Changing a nanobody against a sugar diacid recognition domain

The target is a sugar diacid recognition domain-containing protein from Gammaproteobacteria.

Target sequence: MSVYLLDEKLAQKIVERTMDIINCNINIMDAKGRIIASGDLNRVGEIHDGALLALSQGRTVDIDKAVIHSLHGVRPGINLPLKLDGKIIGVIGLTGDPTSLKEFGKLVCMTAEMMLE

Starting nanobody, numbered sequentially like the target: QVQLVESGGGLVQAGGSLRLSCAASGSTSSIVIMGWYRQAPGKQREVVATSNDIGIIYYADSVKGRFTISRDNDKNTVDLQMNNLKPEDTADYYCRAVTLGRDSRVRYYWGQGTQVTVSS

In silico complex, binder last:
């Protein structure tokens, strides 16, 4: 079986390049829901519930302030599946208010996908 | 609403085994993540193992190779087989479920917990 692996070094470059453009923290999670790159390096290695949800549902998952008290390693934001050749290979997360990040999240996700190609 | 009921806790000698079980009832079709957390006295609640509905499984480093999570989506149960138990595994164990509704809102449900005590 083919497994698409998201390289940690490339993921960190994506985080750094996208954070130059948008003023919020960016996380990249692999296909197992682990943070492999972040603007906050202390978070690398954590399991991310928002990523696990996005991977399960194959769609964007919003995390608002009301739910973060019981989430391990998750802050308010949006989590978007990263796709390569039609397959979800990971998740990109933007930290902040989900309602204000919706359109920016799509652009950041597209940018990240272009860097993976 | 989702209700979670844990069972299987108790007193066991070091090196022994226990199997915890968690049964979900209520609005279970929206459950995406089920898992086990634990809290020892005076410590923060920590993740032990989780499983989402498509078979992505996570284990904390402290339990890898000793604990096995298994999930039955048809019965809406999640079990934790705990082998080679150590005194540091002594804690209250909590089942957690995470749902994602049609409104795209994430919701969290916790069980009441089951006590595991591992004597030396």
């Amino acid at each position: 079986m083919s497994v698409y692996l998201l390289d940690e070094k490339l993921a960190q470059k994506i985080v750094e390049r996208t954070m130059d453009i948008i003023n919020c923290n960016i996380n990249i999670m692999d296909a197992k829901g682990r943070i492999i790159a972040s603007g906050d390096l202390n978070r690398v290695g954590e399991i991310h519930d928002g990523a696990l949800l996005a991977l399960s549902q194959g769609r964007t998952v919003d995390i608002d302030k009301a739910v973060i008290h019981s989430l391990h390693g998750v802050r308010p934001g949006i989590n978007l599946p990263l796709k390569l050749d039609g397959k979800i290979i990971g998740v990109i997360g933007l930290t902040g208010d989900p309602t204000s990040l919706k359109e920016f999240g799509k652009l950041v996700c597209m940018t990240a996908e272009m860097m993976l190609e | 609403q989702v209700q979670l009921v844990e069972s299987g806790g108790g007193l066991v000698q070091a090196g022994g085994s226990l199997r915890l079980s968690c049964a979900a009832s209520g609005s279970t079709s929206s459950i995406v993540i089920m898992g086990w957390y634990r809290q020892a006295p005076g410590k923060q609640r920590e993740v032990v193992a989780t499983s989402n509905d498509i078979g992505i499984i996570y284990y904390a480093d402290s339990v890898k190779g000793r604990f096995t999570i298994s999930r039955d989506n048809d019965k809406n149960t999640v079990d934790l087989q705990m082998n080679n138990l150590k005194p540091e595994d002594t804690a209250d164990y909590y089942c957690r479920a995470v749902t994602l509704g049609r409104d795209s809102r994430v919701r969290y449900y916790w069980g009441q917990g089951t006590q595991v005590t591992v004597s030396s």

All structures and binding effects here are computed predictions, not measurements.

Introduced into the starting binder, threonine in place of Asn52 and asparagine in place of Ser104 are a predicted improvement for binding. In CDR2, Thr52 rests against target Leu52, where asparagine made a backbone hydrogen bond. In CDR3, Asn104 keeps serine's hydrogen bond to target Arg59. Threonine's methyl group may suit the greasy leucine, though either change could be responsible. This candidate becomes the template.

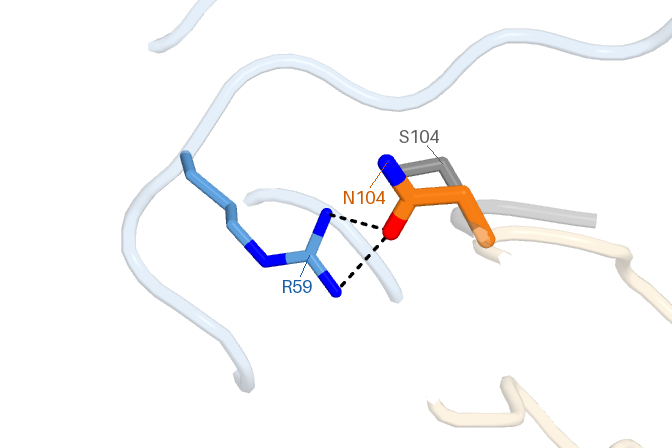
Asparagine in place of Ser104 beside target Arg59, with the old side chain gray, the new one orange and target residues blue. Throughout, dashed lines are the polar contacts of just the one model drawn; some don't hold up in repeat predictions, and the text doesn't count them.

The way I read the prediction, alanine in place of Asn104 with phenylalanine in place of Tyr108 is a loss for binding. Alanine cannot supply the hydrogen bond to target Arg59, and both position 108 and binder Val106 lose touch with target Val67. CDR3 seems to loosen at two points, and the template stays.

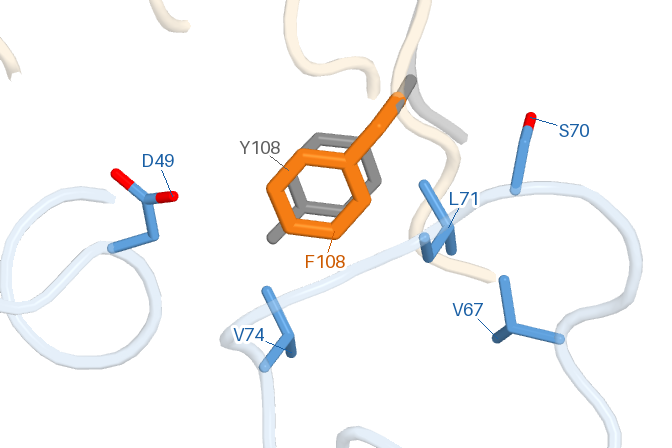
Phenylalanine in place of Tyr108, near target Val67, Ser70 and Leu71.

The computed effect of isoleucine in place of Val32 and glycine in place of Tyr108 is improved engagement. In CDR1, Ile32 keeps valine's contact with target Leu53 but not Gln57. Gly108 trades the ring's contact with target Val67 for a backbone hydrogen bond to Ser70, perhaps because glycine lets the chain approach closely. Both changes enter the template.

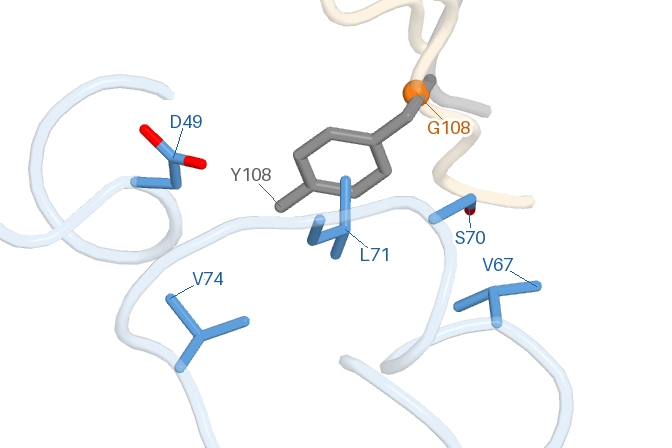
Glycine in place of Tyr108, near target Val67, Ser70 and Leu71.

Alanine in place of Asp53 and asparagine in place of Gly108 are a large predicted setback. Ala53, in CDR2, gives up the hydrogen bond to target Ser56. Asn108 bonds to the backbone of target Ser70 and touches Leu71, but binder Val98 loses that leucine. The new contacts apparently do not repay the losses.

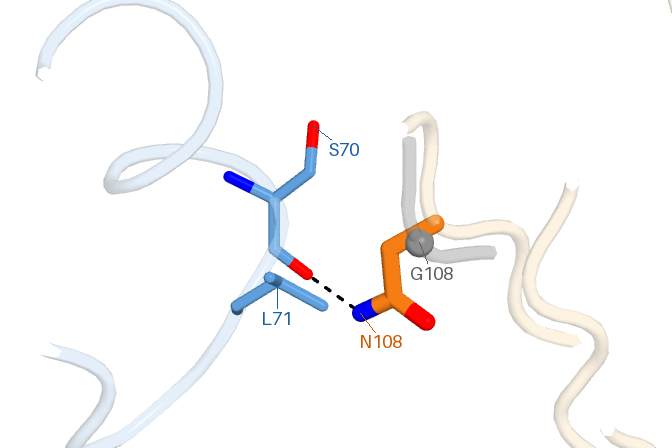
Asparagine in place of Gly108, beside target Ser70 and Leu71.

As I see it, tyrosine in place of Ile33 with serine in place of Tyr58 is a heavy loss for predicted binding. Ile33 sat against target Asp49, Leu52 and Leu53, and Tyr58 against target Ile47. The candidate has no reliable modelled placement, so crowding by the new ring is only a guess.

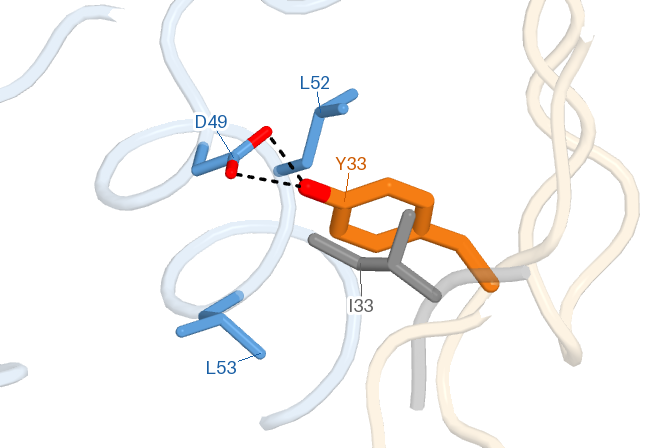
Tyrosine in place of Ile33, with target Asp49, Leu52 and Leu53.

With glutamine in place of Ile32, leucine in place of Ile33 and glutamine in place of Asn104, predicted engagement is comparable to the template's. Leu33 preserves isoleucine's contacts, as suits a similar hydrophobic side chain, and Gln32 reaches target Gln57 as well as Leu53. Gln104 loses the hydrogen bond to target Arg59, but binder Leu100 and Gly101 now engage that arginine, possibly compensating. The template is unchanged.

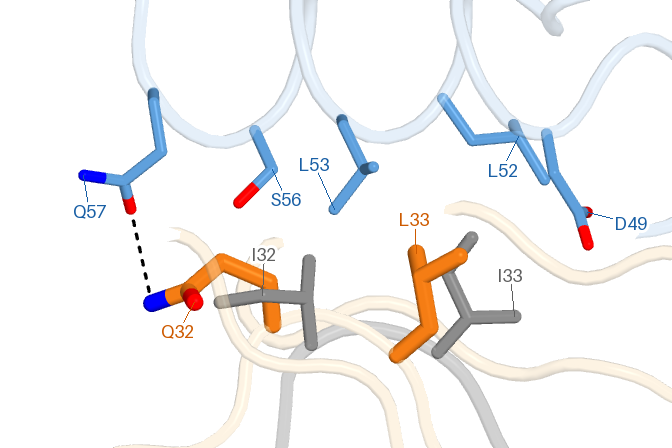
Leucine in place of Ile33 and glutamine in place of Ile32, near target Leu52, Leu53 and Gln57.

Introduced together into CDR3, leucine in place of Val98, serine in place of Gly101 and tyrosine in place of Gly108 are a predicted improvement. The longer Leu98 keeps target Leu53 and Leu71 and adds Asp49, which binder Ile33 releases. Ser101 gains a backbone hydrogen bond to target Arg59, while Tyr108 swaps glycine's hydrogen bond for packing against target Val67 and Ser70. Nearby, binder Leu100 picks up target Arg59 and Val61. A more closely fitted loop probably explains the gain, and all three changes join the template.

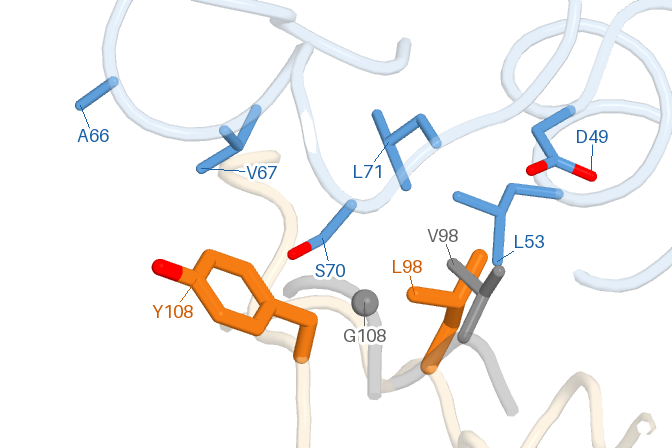
Leucine in place of Val98 and tyrosine in place of Gly108, with target Asp49, Leu53, Val67, Ser70 and Leu71.

To my eye, serine in place of Asp53 with alanine in place of Tyr58 is a non-event for predicted binding. Ser53 only grazes target Ser56 and Gln57, while Ala58 still reaches target Ile47. Neither aspartate's hydrogen bond nor the ring at 58 appears indispensable. The template stays.

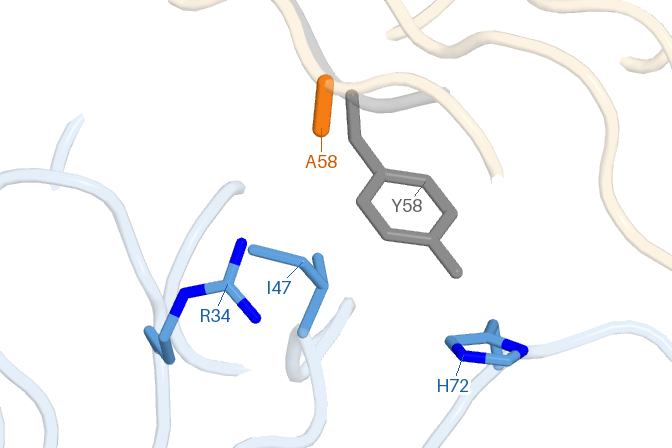
Alanine in place of Tyr58, near target Arg34, Ile47 and His72.

The modelled effect of lysine in place of Arg96 and phenylalanine in place of Tyr108 is sharply reduced engagement. Lys96, in CDR3, keeps the hydrogen bond to the target's Ser70 backbone but loses the salt bridge to Asp49. Phe108 packs as tyrosine did, yet the binder's framework Trp110 lets go of target Ser70. Arginine's broad, forked tip may serve two partners in a way lysine cannot, though the missing tyrosine hydroxyl could also matter.

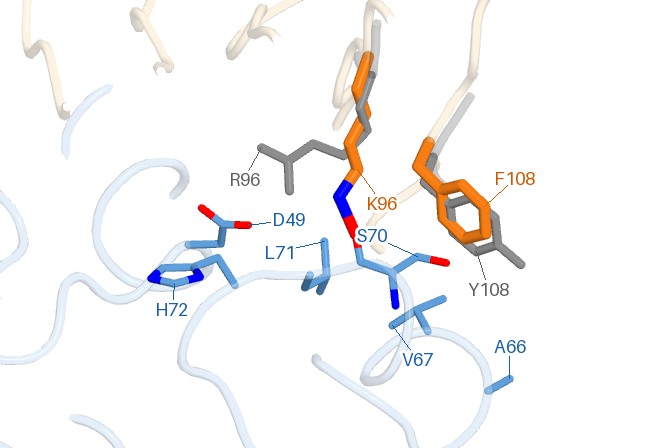
Phenylalanine in place of Tyr108 and lysine in place of Arg96, with target Asp49, Val67 and Ser70.

Proline in place of Ile33 and glutamate in place of Tyr108 are a major setback for predicted binding. Pro33 scarcely reaches target Leu52 and Leu53, and Glu108 loses target Val67 and only brushes Ser70. The binder shifts, breaking the bond from its Arg96 to target Ser70. Weakening two hydrophobic contacts at once is a likely cause.

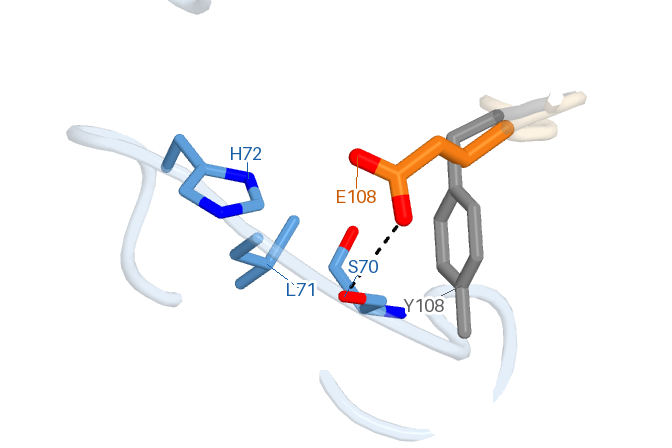
Glutamate in place of Tyr108 near target Ser70, Leu71 and His72, with the old binder laid onto the new pose.

I read serine in place of Asn104 with proline in place of Val106 as making no real difference to predicted binding. Ser104 keeps the hydrogen bonds to target Arg59 and the Asp62 backbone, and bonds to the Thr60 backbone. Pro106 holds target Leu53 and Leu71 and adds Val61. Each seems to do its predecessor's job, and the template stands.

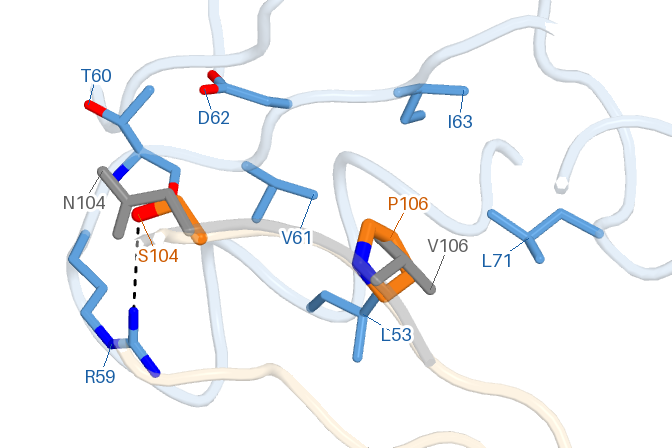
Proline in place of Val106 and serine in place of Asn104, with target Leu53, Arg59, Val61, Asp62 and Leu71.

With alanine in place of Asp53, arginine in place of Ile56 and glutamine in place of Arg105, computed engagement falls steeply. Arg56 forms a salt bridge with target Asp49 but abandons isoleucine's contacts with Lys32, Leu52 and Leu55. Binder Thr52 also leaves target Leu52, Ala53 loses target Ser56, and position 105 drops a faint contact with target Asp62. A new charge pair seems poor compensation for unseating CDR2 from a largely hydrophobic patch.

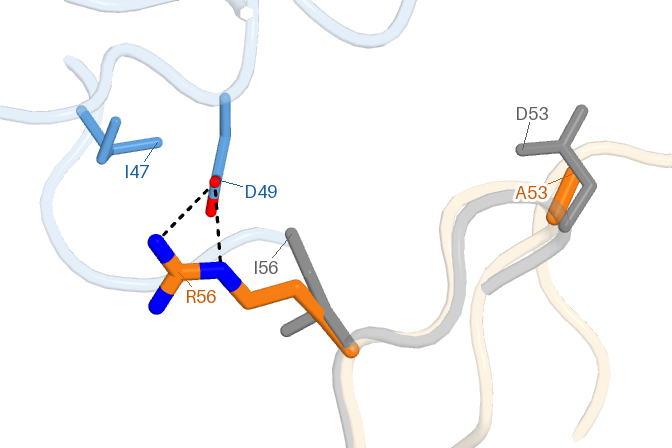
Arginine in place of Ile56 and alanine in place of Asp53, with target Ile47 and Asp49 and the old binder laid onto the new pose.

Introduced into the template, glutamate in place of Asp53, proline in place of Tyr58 and phenylalanine in place of Leu100 are a severe predicted setback. Glu53 finds no stable partner, and although Pro58 adds target Leu52, binder Ile56 loses it. Phe100 touches the same residues as leucine, but the backbone hydrogen bonds from binder positions 100 and 101 to target Arg59 disappear. The bulkier ring may push the loop out of position.

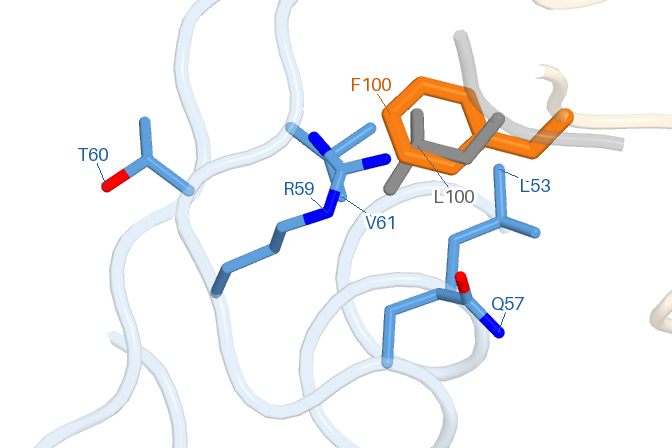
Phenylalanine in place of Leu100, with target Gln57, Arg59 and Val61.

The way I see it, tyrosine in place of Asp53 with arginine in place of Asn104 leaves predicted binding about level. Tyr53 lies against target Ser56 and hydrogen-bonds to its backbone and to Gln57. Arg104 exchanges the bond to target Arg59 for a salt bridge with Asp62. These may be even trades, and neither change is kept.

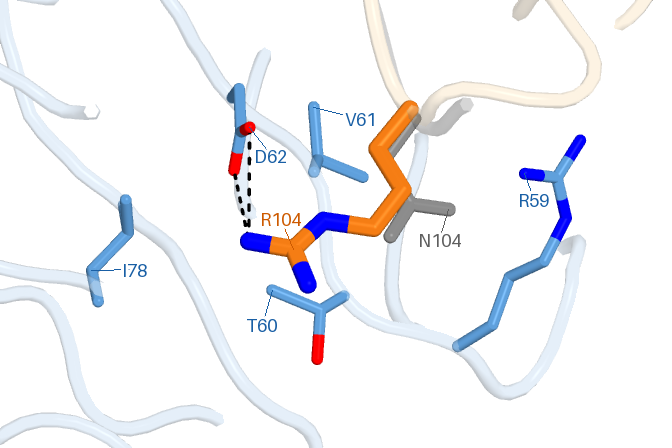
Arginine in place of Asn104, beside target Arg59, Thr60 and Asp62.

Valine in place of both Ile32 and Leu100 leaves modelled engagement comparable to the template's. Val32 touches target Leu53 and Gln57, as isoleucine does in this template. Val100 shifts its packing from target Arg59 to Leu53 but preserves the backbone bond to Arg59. Smaller aliphatic side chains appear sufficient, and the template stays.

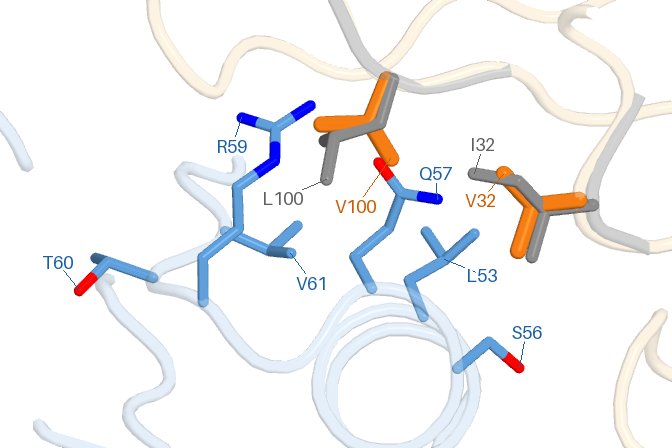
Valine in place of Leu100 and Ile32, with target Leu53, Gln57, Arg59 and Val61.

Threonine in place of Ile54 and isoleucine in place of Tyr108 are a large setback in the prediction. Thr54 retains little of isoleucine's contact with target Ser56, and Ile108 trades target Val67 for Leu71. Binder Ile56, Leu98 and Leu100 lose target Leu52, Leu53 and Arg59 respectively, suggesting that the disturbance spreads across the interface.

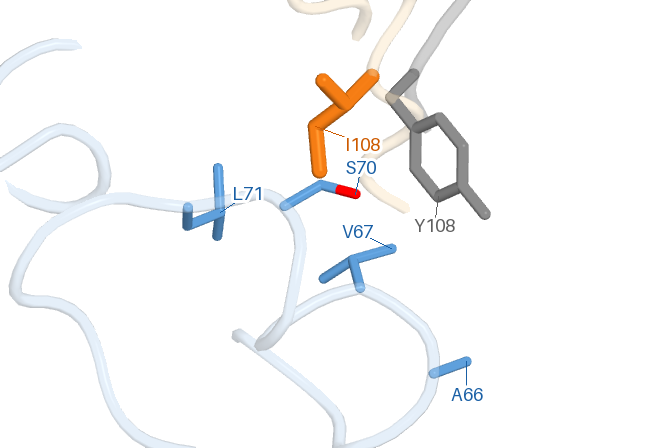
Isoleucine in place of Tyr108, with target Val67, Ser70 and Leu71.

As I read it, phenylalanine in place of Ile32, glutamate in place of Asn104 and serine in place of Arg105 are a steep loss for predicted binding. No dependable pose emerges, so contacts cannot explain the result. The ring might crowd target Leu53, or the added acid and removed base might be unwelcome near target Asp62.

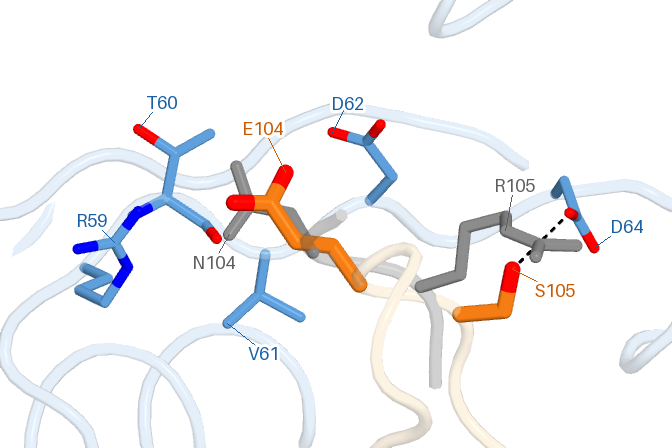
Glutamate in place of Asn104 and serine in place of Arg105, near target Arg59, Asp62 and Asp64.

The computed effect of valine in place of Leu100 and serine in place of Asn104 is essentially unchanged engagement. Both retain their hydrogen bonds to target Arg59, and Ser104 keeps the backbone pairing with target Asp62. Preserving these bonds may matter more than exact side-chain size. The template remains.

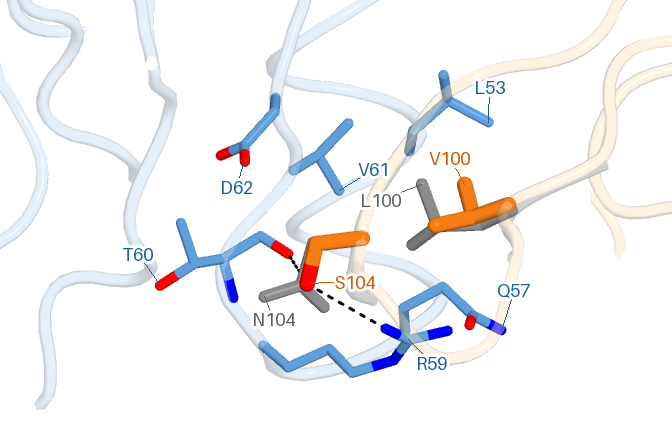
Valine in place of Leu100 and serine in place of Asn104, with target Arg59, Val61 and Asp62.

Introduced together, valine in place of Ile56, histidine in place of Asn104 and arginine in place of Tyr108 are a major predicted setback. His104 keeps all of asparagine's contacts, but the shorter Val56 touches only target Lys32, losing Leu52 and Leu55. Arg108 hydrogen-bonds to target Ser70 but loses Val67, and binder Trp110 leaves that serine. Lost hydrophobic packing is the likeliest explanation.

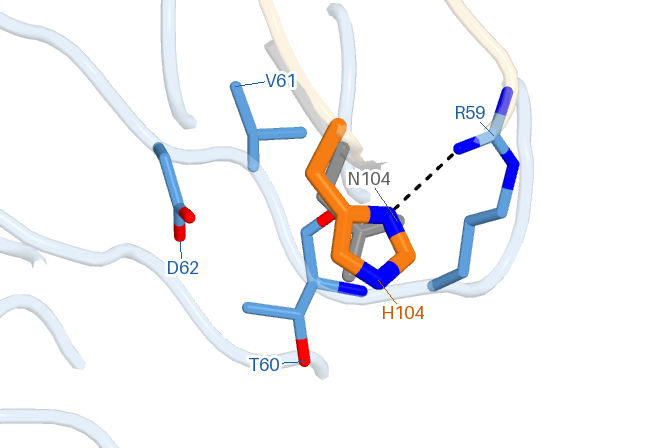
Histidine in place of Asn104, with target Arg59, Thr60 and Asp62.

The best design is the seventh candidate, which has a confidently modelled interface and is predicted to bind far better than the start. It carries Ile32, Thr52, Leu98, Ser101 and Asn104, with Tyr108 restored.

Final sequence: QVQLVESGGGLVQAGGSLRLSCAASGSTSSIIIMGWYRQAPGKQREVVATSTDIGIIYYADSVKGRFTISRDNDKNTVDLQMNNLKPEDTADYYCRALTLSRDNRVRYYWGQGTQVTVSS

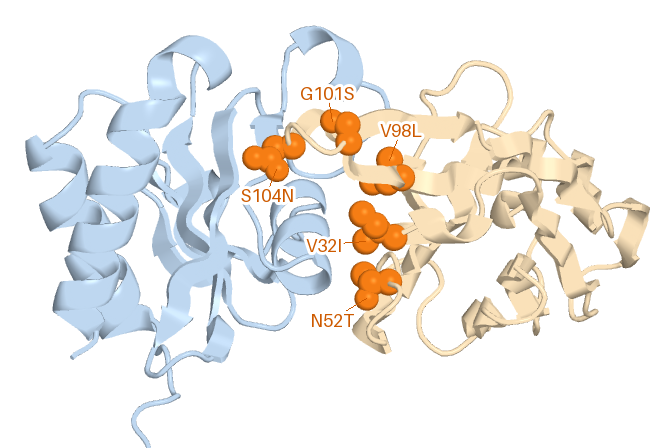
The whole final complex, with the target pale blue, the binder pale orange and side chains that differ from the start as orange spheres.

The predictions favor aliphatic cover for the target's Leu52, Leu53, Leu55 and Leu71: isoleucine or leucine at binder position 33, isoleucine at 56, leucine at 98, and valine or proline at 106. They favor Arg96 bridging target Asp49 and Ser70, with Tyr108 and Trp110 alongside, although glycine at 108 also appears in an improved candidate. Along target Arg59 to Asp62, they favor intact backbone hydrogen bonds, with leucine or valine at binder position 100 and a polar residue such as asparagine or serine at 104. Binder positions 32, 53 and 58 allow some variety.

Because changes always come in groups, the warnings are inferences. The predictions disfavor candidates with aromatic rings at binder positions 32, 33 or 100, proline at 33, alanine or glutamate at 53, lysine at 96, a shorter or charged residue at 56, or a charge at 108. Above all, they favor keeping the hydrophobic packing over trading it for a new polar contact.